An arginine stands on a loop beside a largely nonpolar stretch of helix in the target, the tellurite resistance protein TerB from Palleronia. The binder modelled against this site is an 84-residue miniprotein.

Target sequence: MRREIFAEAQPAPQPQRGGAPVGRMHELPEMELAAIVFLRAWCGDAGERQMIRRDLHSVLNPRDALLAEQRFATLIRLVLAQARSPIMHHHLDCACYGGHESAFAQMIAATAGRDRDEALLFAATLVVGPAAHEAVLQAEDLAPAFLALARAGRAEPVPQGATRH

Starting binder: RELTLRELLDYIAIALLEYRQKRRGGRFTIEEGDAEEYYRKIKKARSEEEDDRIALIFIFRVFRDFLREFFPDEFFEAAVEAAQ

Structure prediction before any mutation:
Amino acid sequence: MRREIFAEAQPAPQPQRGGAPVGRMHELPEMELAAIVFLRAWCGDAGERQMIRRDLHSVLNPRDALLAEQRFATLIRLVLAQARSPIMHHHLDCACYGGHESAFAQMIAATAGRDRDEALLFAATLVVGPAAHEAVLQAEDLAPAFLALARAGRAEPVPQGATRH
Amino acid sequence: RELTLRELLDYIAIALLEYRQKRRGGRFTIEEGDAEEYYRKIKKARSEEEDDRIALIFIFRVFRDFLREFFPDEFFEAAVEAAQ
């Protein structure tokens, strides 16, 4: 479902270095797709932020979903507050993604793959100094949630009540 | 036209994306101690410029051959100046 809406999304915003389109959302691995969608939703309105909560609850028990939501909020606040440059993101329904969005997603994917040094590489492109190490540690805490989101996406087309909506 | 360190780091974010997309699940080879050296130096950084230079050197060491593939003329010249 969500991949199909990206195929018809509006044109990307006027390119900036970190916002210039570098790929298409529907080509992303599920974990990177989920990370970018969550980044966009966090920066959006209250309804878009609620999507983060709904997605987490669709794949985690209520306690773990609440913890994951809090951990994501902590991570994204750190990244936005410590960014070297304003984090450029596309609109939630845009079919393209930019370099900043990709670096954020690849940082999370690297921690899920247990590659802390690769995660640091991507974190260092986004945030200043010591914040890069802290961002990696916080992303590691989120890895189970993003693994669950990725598994649910690969389990389409048949899950009832278990997938993102 | 001369790139600032911030502009170069932003171009590196683009290059990292392109590398991952082309290699789908590929991994960087990060030499033992490169991450530790980054942390050691960044704790002593005294300015945003020094912070950016330390980050650039770390990323450039890991990523140099890939960066030349995507931005050889513009990126390489600026990166060499910054890594000095």

Nothing here rests on a binding experiment: every structure and every effect is a prediction. Each variant makes one substitution in the binder and is compared with the baseline, the best design up to that point.

## Phe58 to Asn

Phe58, on the binder's third helix, rests against the target's Leu120, Leu121 and Ala124. How does the Asn variant compare with the baseline in predicted binding?

It falls far behind, with no reliable placement on the target. A small polar amide is probably a poor cover for this nonpolar patch.

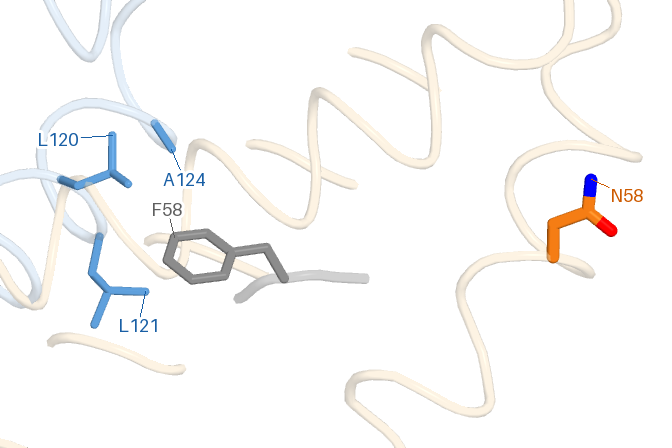
Phe58 to Asn, laid onto the earlier pose near Leu120, Leu121 and Ala124, with the old side chain gray, the new one orange and target residues blue. These views use one predicted model apiece and draw its polar contacts as dashes; the text follows the consensus of the predictions, so the two can differ.

## Ile14 to Leu

Ile14, on the binder's first helix, lies against the target's Arg17. Does Leu here hurt predicted binding?

No, it is essentially unchanged, and the baseline stays. Leu keeps the Arg17 contact, while binder Tyr11 also reaches target Pro13. Either isomer seems to offer enough hydrocarbon surface.

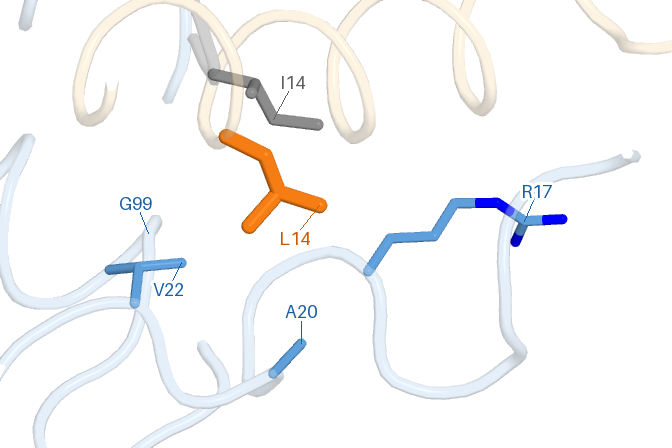
Ile14 to Leu, with target Arg17, Ala20, Val22 and Gly99.

## Asp10 to Thr

Asp10, in the first helix, hydrogen-bonds to the target's His100. A colleague expects the Thr variant to bind more poorly. Do the predictions agree?

Yes, by a wide margin, and the bound arrangement becomes uncertain. Shorter and uncharged, Thr may be unable to replace a carboxylate among the target's polar and basic groups.

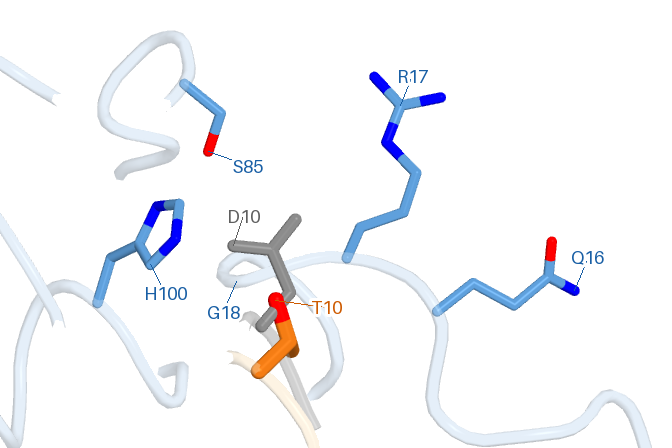
Asp10 to Thr, with target Arg17, Ser85 and His100.

## Tyr39 to Phe

Tyr39, on the binder's second helix, touches the target's Leu120 and His133. True or false: changing it to Phe costs predicted binding.

True, binding is predicted to weaken, and no dependable pose emerges. Only the hydroxyl is removed, which suggests it matters, but the starting contacts show no hydrogen bond to explain why.

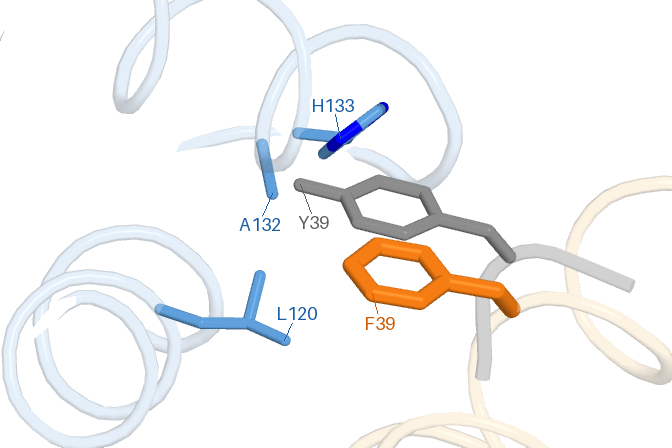
Tyr39 to Phe, with target Leu120, Ala132 and His133.

## Tyr39 to Pro

Now Pro replaces the same Tyr39, the neighbor of target Leu120 and His133. Where does this variant stand against the baseline?

Its predicted binding is behind, and its placement is unclear. Pro lacks both ring surface and hydroxyl, and having no backbone NH, it may also disturb the helix.

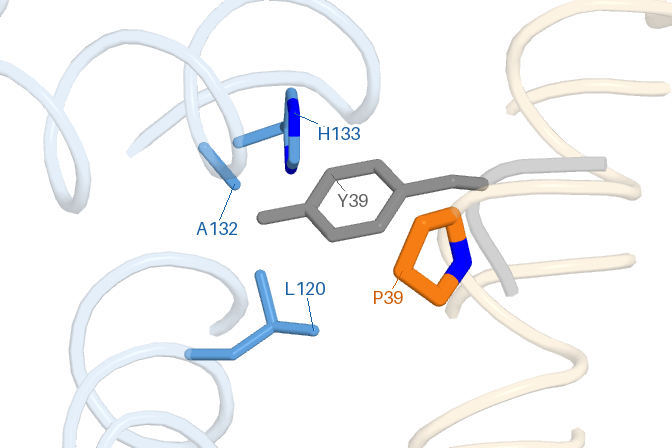
Tyr39 to Pro, with target Leu120, Ala132 and His133.

## Arg20 to Met

Arg20, on the first helix, packs against and hydrogen-bonds to target Gln106, and forms a salt bridge with target Glu118. Is Met harmful here?

Yes, predicted binding drops, and the model finds no convincing pose. Met is long and flexible too, but has neither the charge nor the hydrogen-bond donors that these partners probably favor.

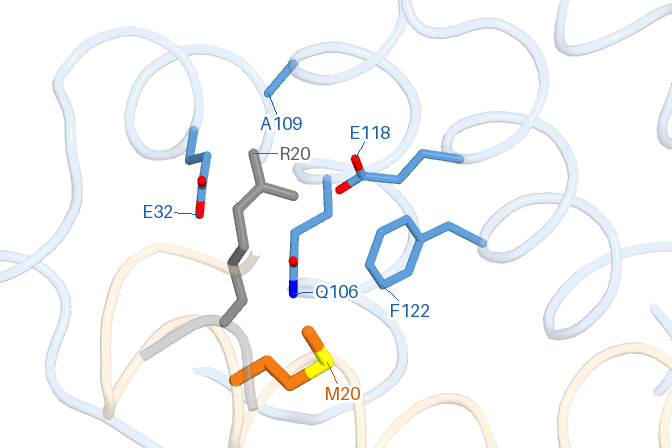
Arg20 to Met, laid onto the earlier pose near target Gln106, Glu118 and Phe122.

## Asp51 to Phe

Asp51, on the third helix, forms a salt bridge with target Arg84, touches Val128 and hydrogen-bonds to the backbone of Gly129. Would a colleague be right to expect weaker binding with Phe?

Yes, the prediction is weaker, with no trustworthy pose. A bulky ring without hydrogen-bonding groups may fit badly beside the target's loop backbone.

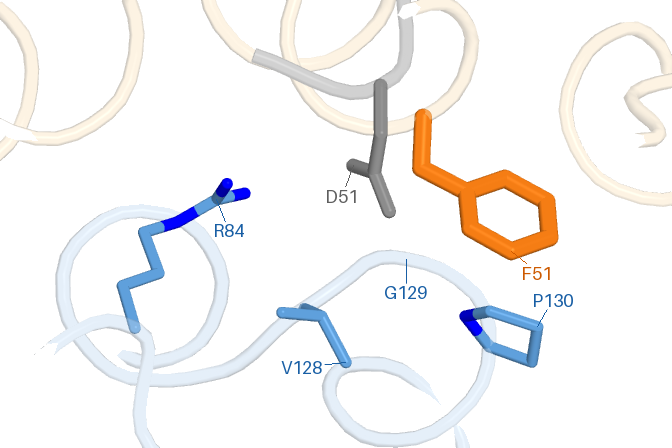
Asp51 to Phe, with target Arg84, Val128, Gly129 and Pro130.

## Phe58 to Arg

Binder Phe58 covers target Leu120, Leu121 and Ala124. True or false: Arg in its place gives up some binding.

True, and the predicted loss is large, leaving the pose unresolved. Arg has ample length, but burying its charge against leucines is likely to be costly.

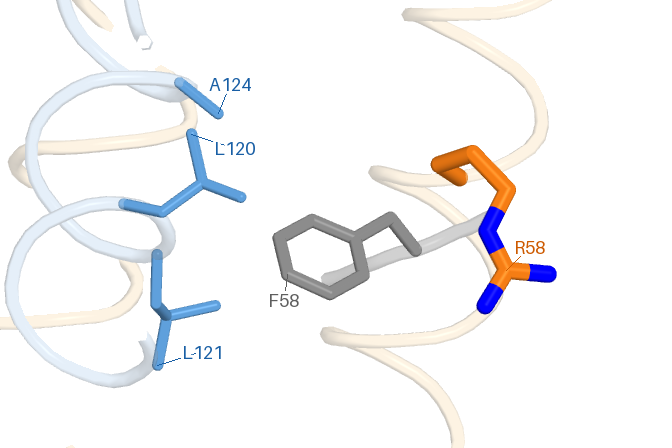
Phe58 to Arg, laid onto the earlier pose near target Leu120, Leu121 and Ala124.

## Ile59 to Met

Ile59, on the third helix, only grazes the target's Leu121 and Thr125. How does the Met variant measure up in predicted binding?

It is far behind the baseline and has no credible pose. Such light contacts do not explain the size of the loss. The branched Ile may help pack the binder's own helices.

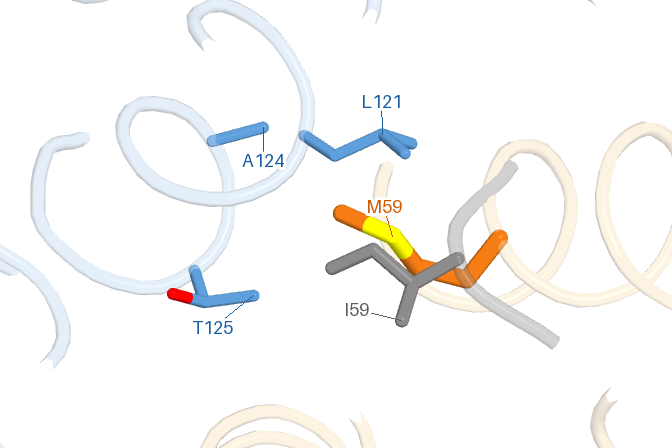
Ile59 to Met, with target Leu121, Ala124 and Thr125.

## Ala55 to Met

Ala55, a turn earlier on that helix, brushes the target's Arg84 and Ala124. Does Met damage predicted binding?

Yes, severely, and the binder can no longer be placed with confidence. There may be room for little more than a methyl group, so that Met holds the surfaces apart.

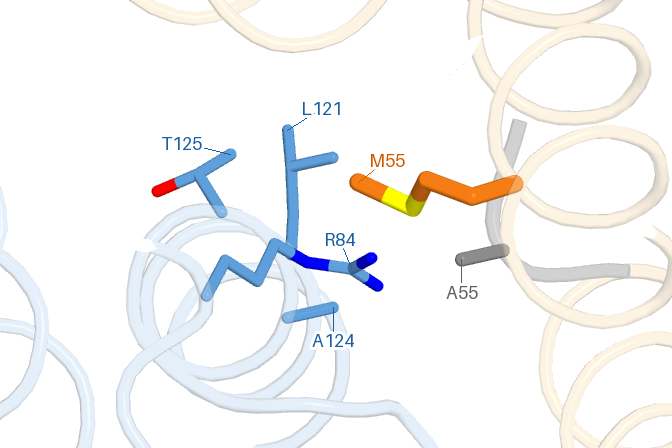
Ala55 to Met, with target Arg84, Leu121, Ala124 and Thr125.

## Asp51 to Gln

Binder Asp51 pairs with target Arg84 and contacts Val128 and the Gly129 backbone. A colleague suspects that the Gln variant binds more poorly. Is that the prediction?

No, it is predicted to bind more strongly and becomes the baseline. Gln51 gives up the old contacts and settles against target Pro130, which binder Ile42 now touches too. The salt bridge is evidently dispensable in the model. Given the Phe result, a flexible polar side chain seems to suit this spot better than a rigid ring.

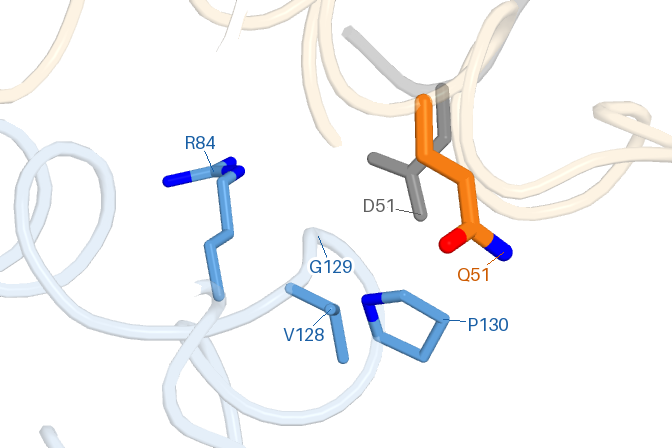
Asp51 to Gln, with target Arg84, Val128, Gly129 and Pro130.

## Phe58 to Tyr

In the new baseline, Phe58 lies against target Leu120 and Leu121. True or false: Tyr here sacrifices binding.

True, predicted binding declines, though less sharply than with Asn or Arg. Tyr58 keeps Leu120, loses Leu121 and hydrogen-bonds to target Asp117 and its backbone. The pose shifts: binder Gly33, Ala35 and Glu36 gain contacts around target Arg116 and Asp117, while binder Arg6, Tyr11 and Phe28 lose theirs with Arg84, Arg17 and Leu121, respectively. Satisfying the hydroxyl apparently pulls the binder out of a better fit.

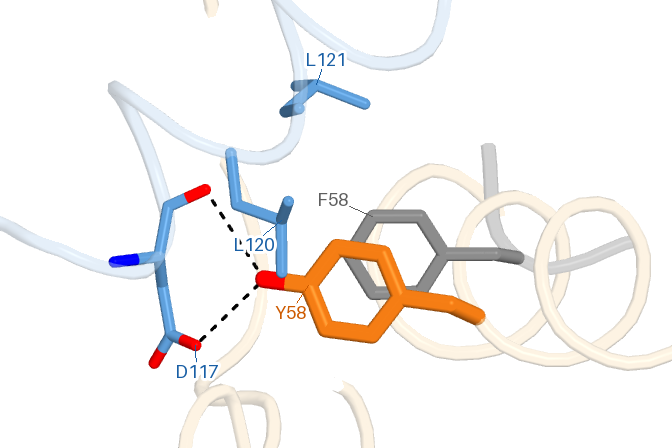
Phe58 to Tyr, with target Asp117, Leu120 and Leu121.

## Val62 to Ala

Val62, on the third helix, touches the target's Leu121. How does the Ala variant fare against the baseline?

It is far ahead in predicted binding and is carried forward. Ala62 still meets Leu121, and new contacts join binder Leu17 to target Ala103, binder Ile30 to Leu121 and binder Phe58 to Ala124. The smaller side chain probably lets the surfaces close more snugly.

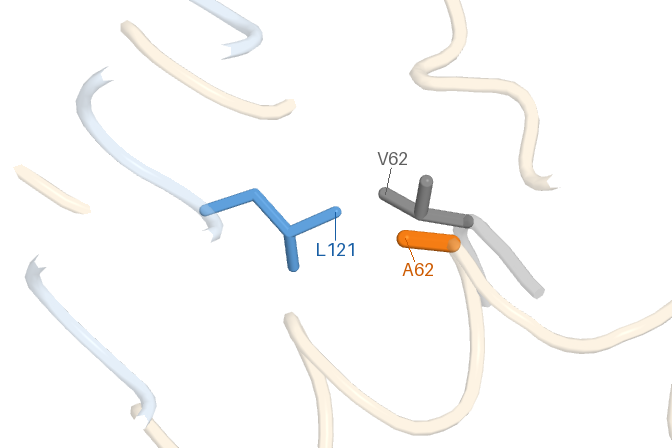
Val62 to Ala, with target Leu121.

## Leu17 to Arg

Binder Leu17, on the first helix, now sits against target Ala103, Phe122 and Thr125. Does Arg impair predicted binding?

Yes, greatly. The new Arg turns to target Val22 and forms a salt bridge with Glu27. The pose moves, separating binder Arg6, Asp10 and Ala13 from target Arg84, Ser85 and Thr125, respectively. A long, charged side chain seems unsuited to this mostly nonpolar pocket, and the salt bridge does not compensate.

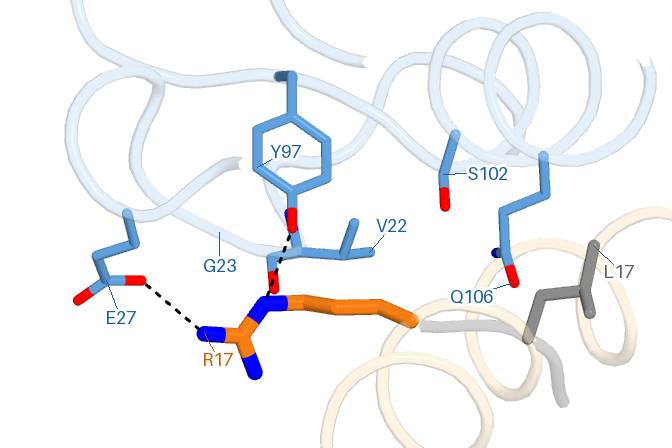
Leu17 to Arg, with the old binder laid onto the new pose near target Val22, Glu27, Tyr97 and Gln106.

## Phe58 to Ala

Binder Phe58 again spans target Leu120, Leu121 and Ala124. A colleague thinks Ala would weaken binding. Does the model bear this out?

Yes, the predicted loss is large, and no pose is secure. Ala is nonpolar but presumably too small to cover the patch. With Asn, Arg and Tyr, this points to a need for a large, wholly nonpolar side chain.

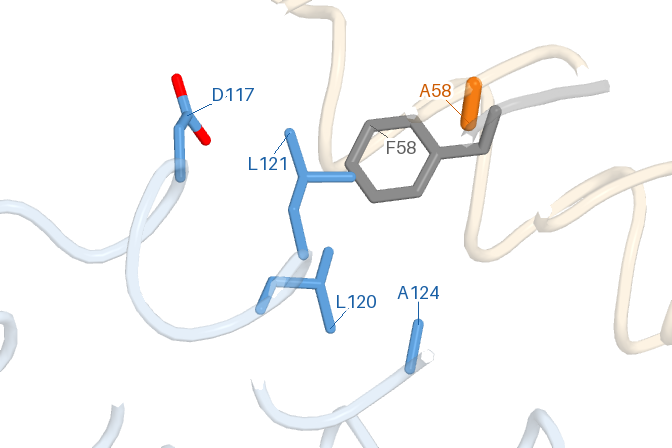
Phe58 to Ala, with target Asp117, Leu120, Leu121 and Ala124.

## Leu17 to Val

Binder Leu17 occupies the pocket formed by target Ala103, Phe122 and Thr125. True or false: Val there forfeits some binding.

False; predicted binding improves, and this variant becomes the baseline. Val keeps the same partners, and binder Ile30 gains contact with target Glu118. Unlike Arg, Val preserves the nonpolar character, and its compactness may allow a closer fit.

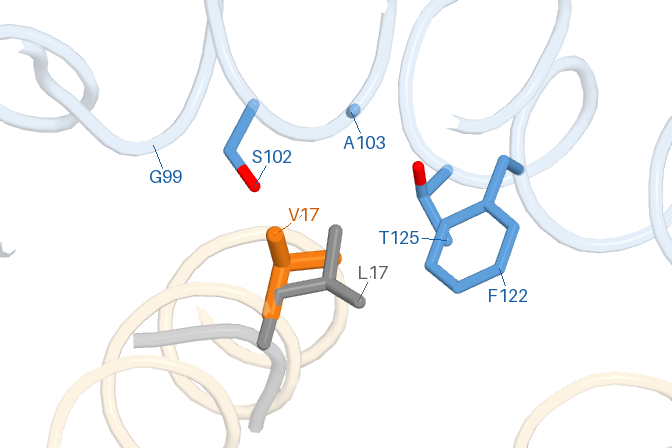
Leu17 to Val, with target Ala103, Phe122 and Thr125.

## What the target wants

The best design combines Asp51 to Gln, Val62 to Ala and Leu17 to Val. It is predicted to bind far better than the starting binder, with a confidently modelled interface.

Final binder: RELTLRELLDYIAIALVEYRQKRRGGRFTIEEGDAEEYYRKIKKARSEEEQDRIALIFIFRAFRDFLREFFPDEFFEAAVEAAQ

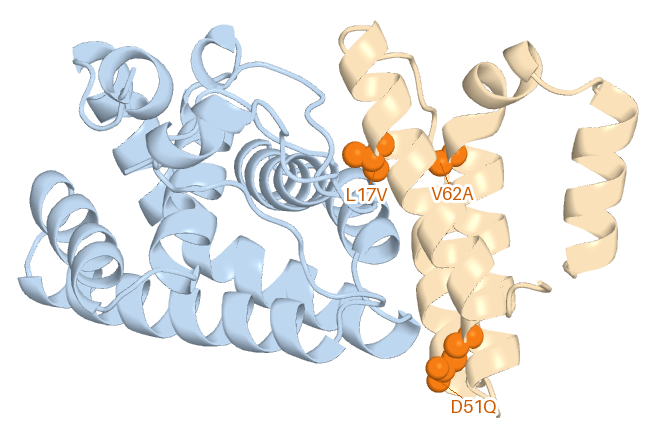
The final complex, with the target pale blue, the binder pale orange and the side chains that differ from the start as orange spheres.

The predictions favor close nonpolar packing on the target helix carrying Leu120, Leu121, Ala124 and Thr125. The binder's Phe58 anchors this patch, joined by Ile59 and the untested Phe28, Ile30, Tyr38 and Phe63. Nearby binder positions do best when compact: Ala at 55 and 62, and Val at 17.

Around that center, the predictions favor polar groups on the binder: Asp10, which ends up beside target Arg84 and Ser85; Arg20 at target Gln106; Tyr39 at target His133; and Gln51 at target Pro130. Binder position 14 accepts Ile or Leu.

They argue against polarity or a small side chain at binder position 58, Arg at 17, added bulk at 55, Met at 59, a Phe ring at 51, and stripping the charge from 10 or 20 or the hydroxyl from 39. In these models, new hydrogen bonds and salt bridges do not pay when they displace the nonpolar packing.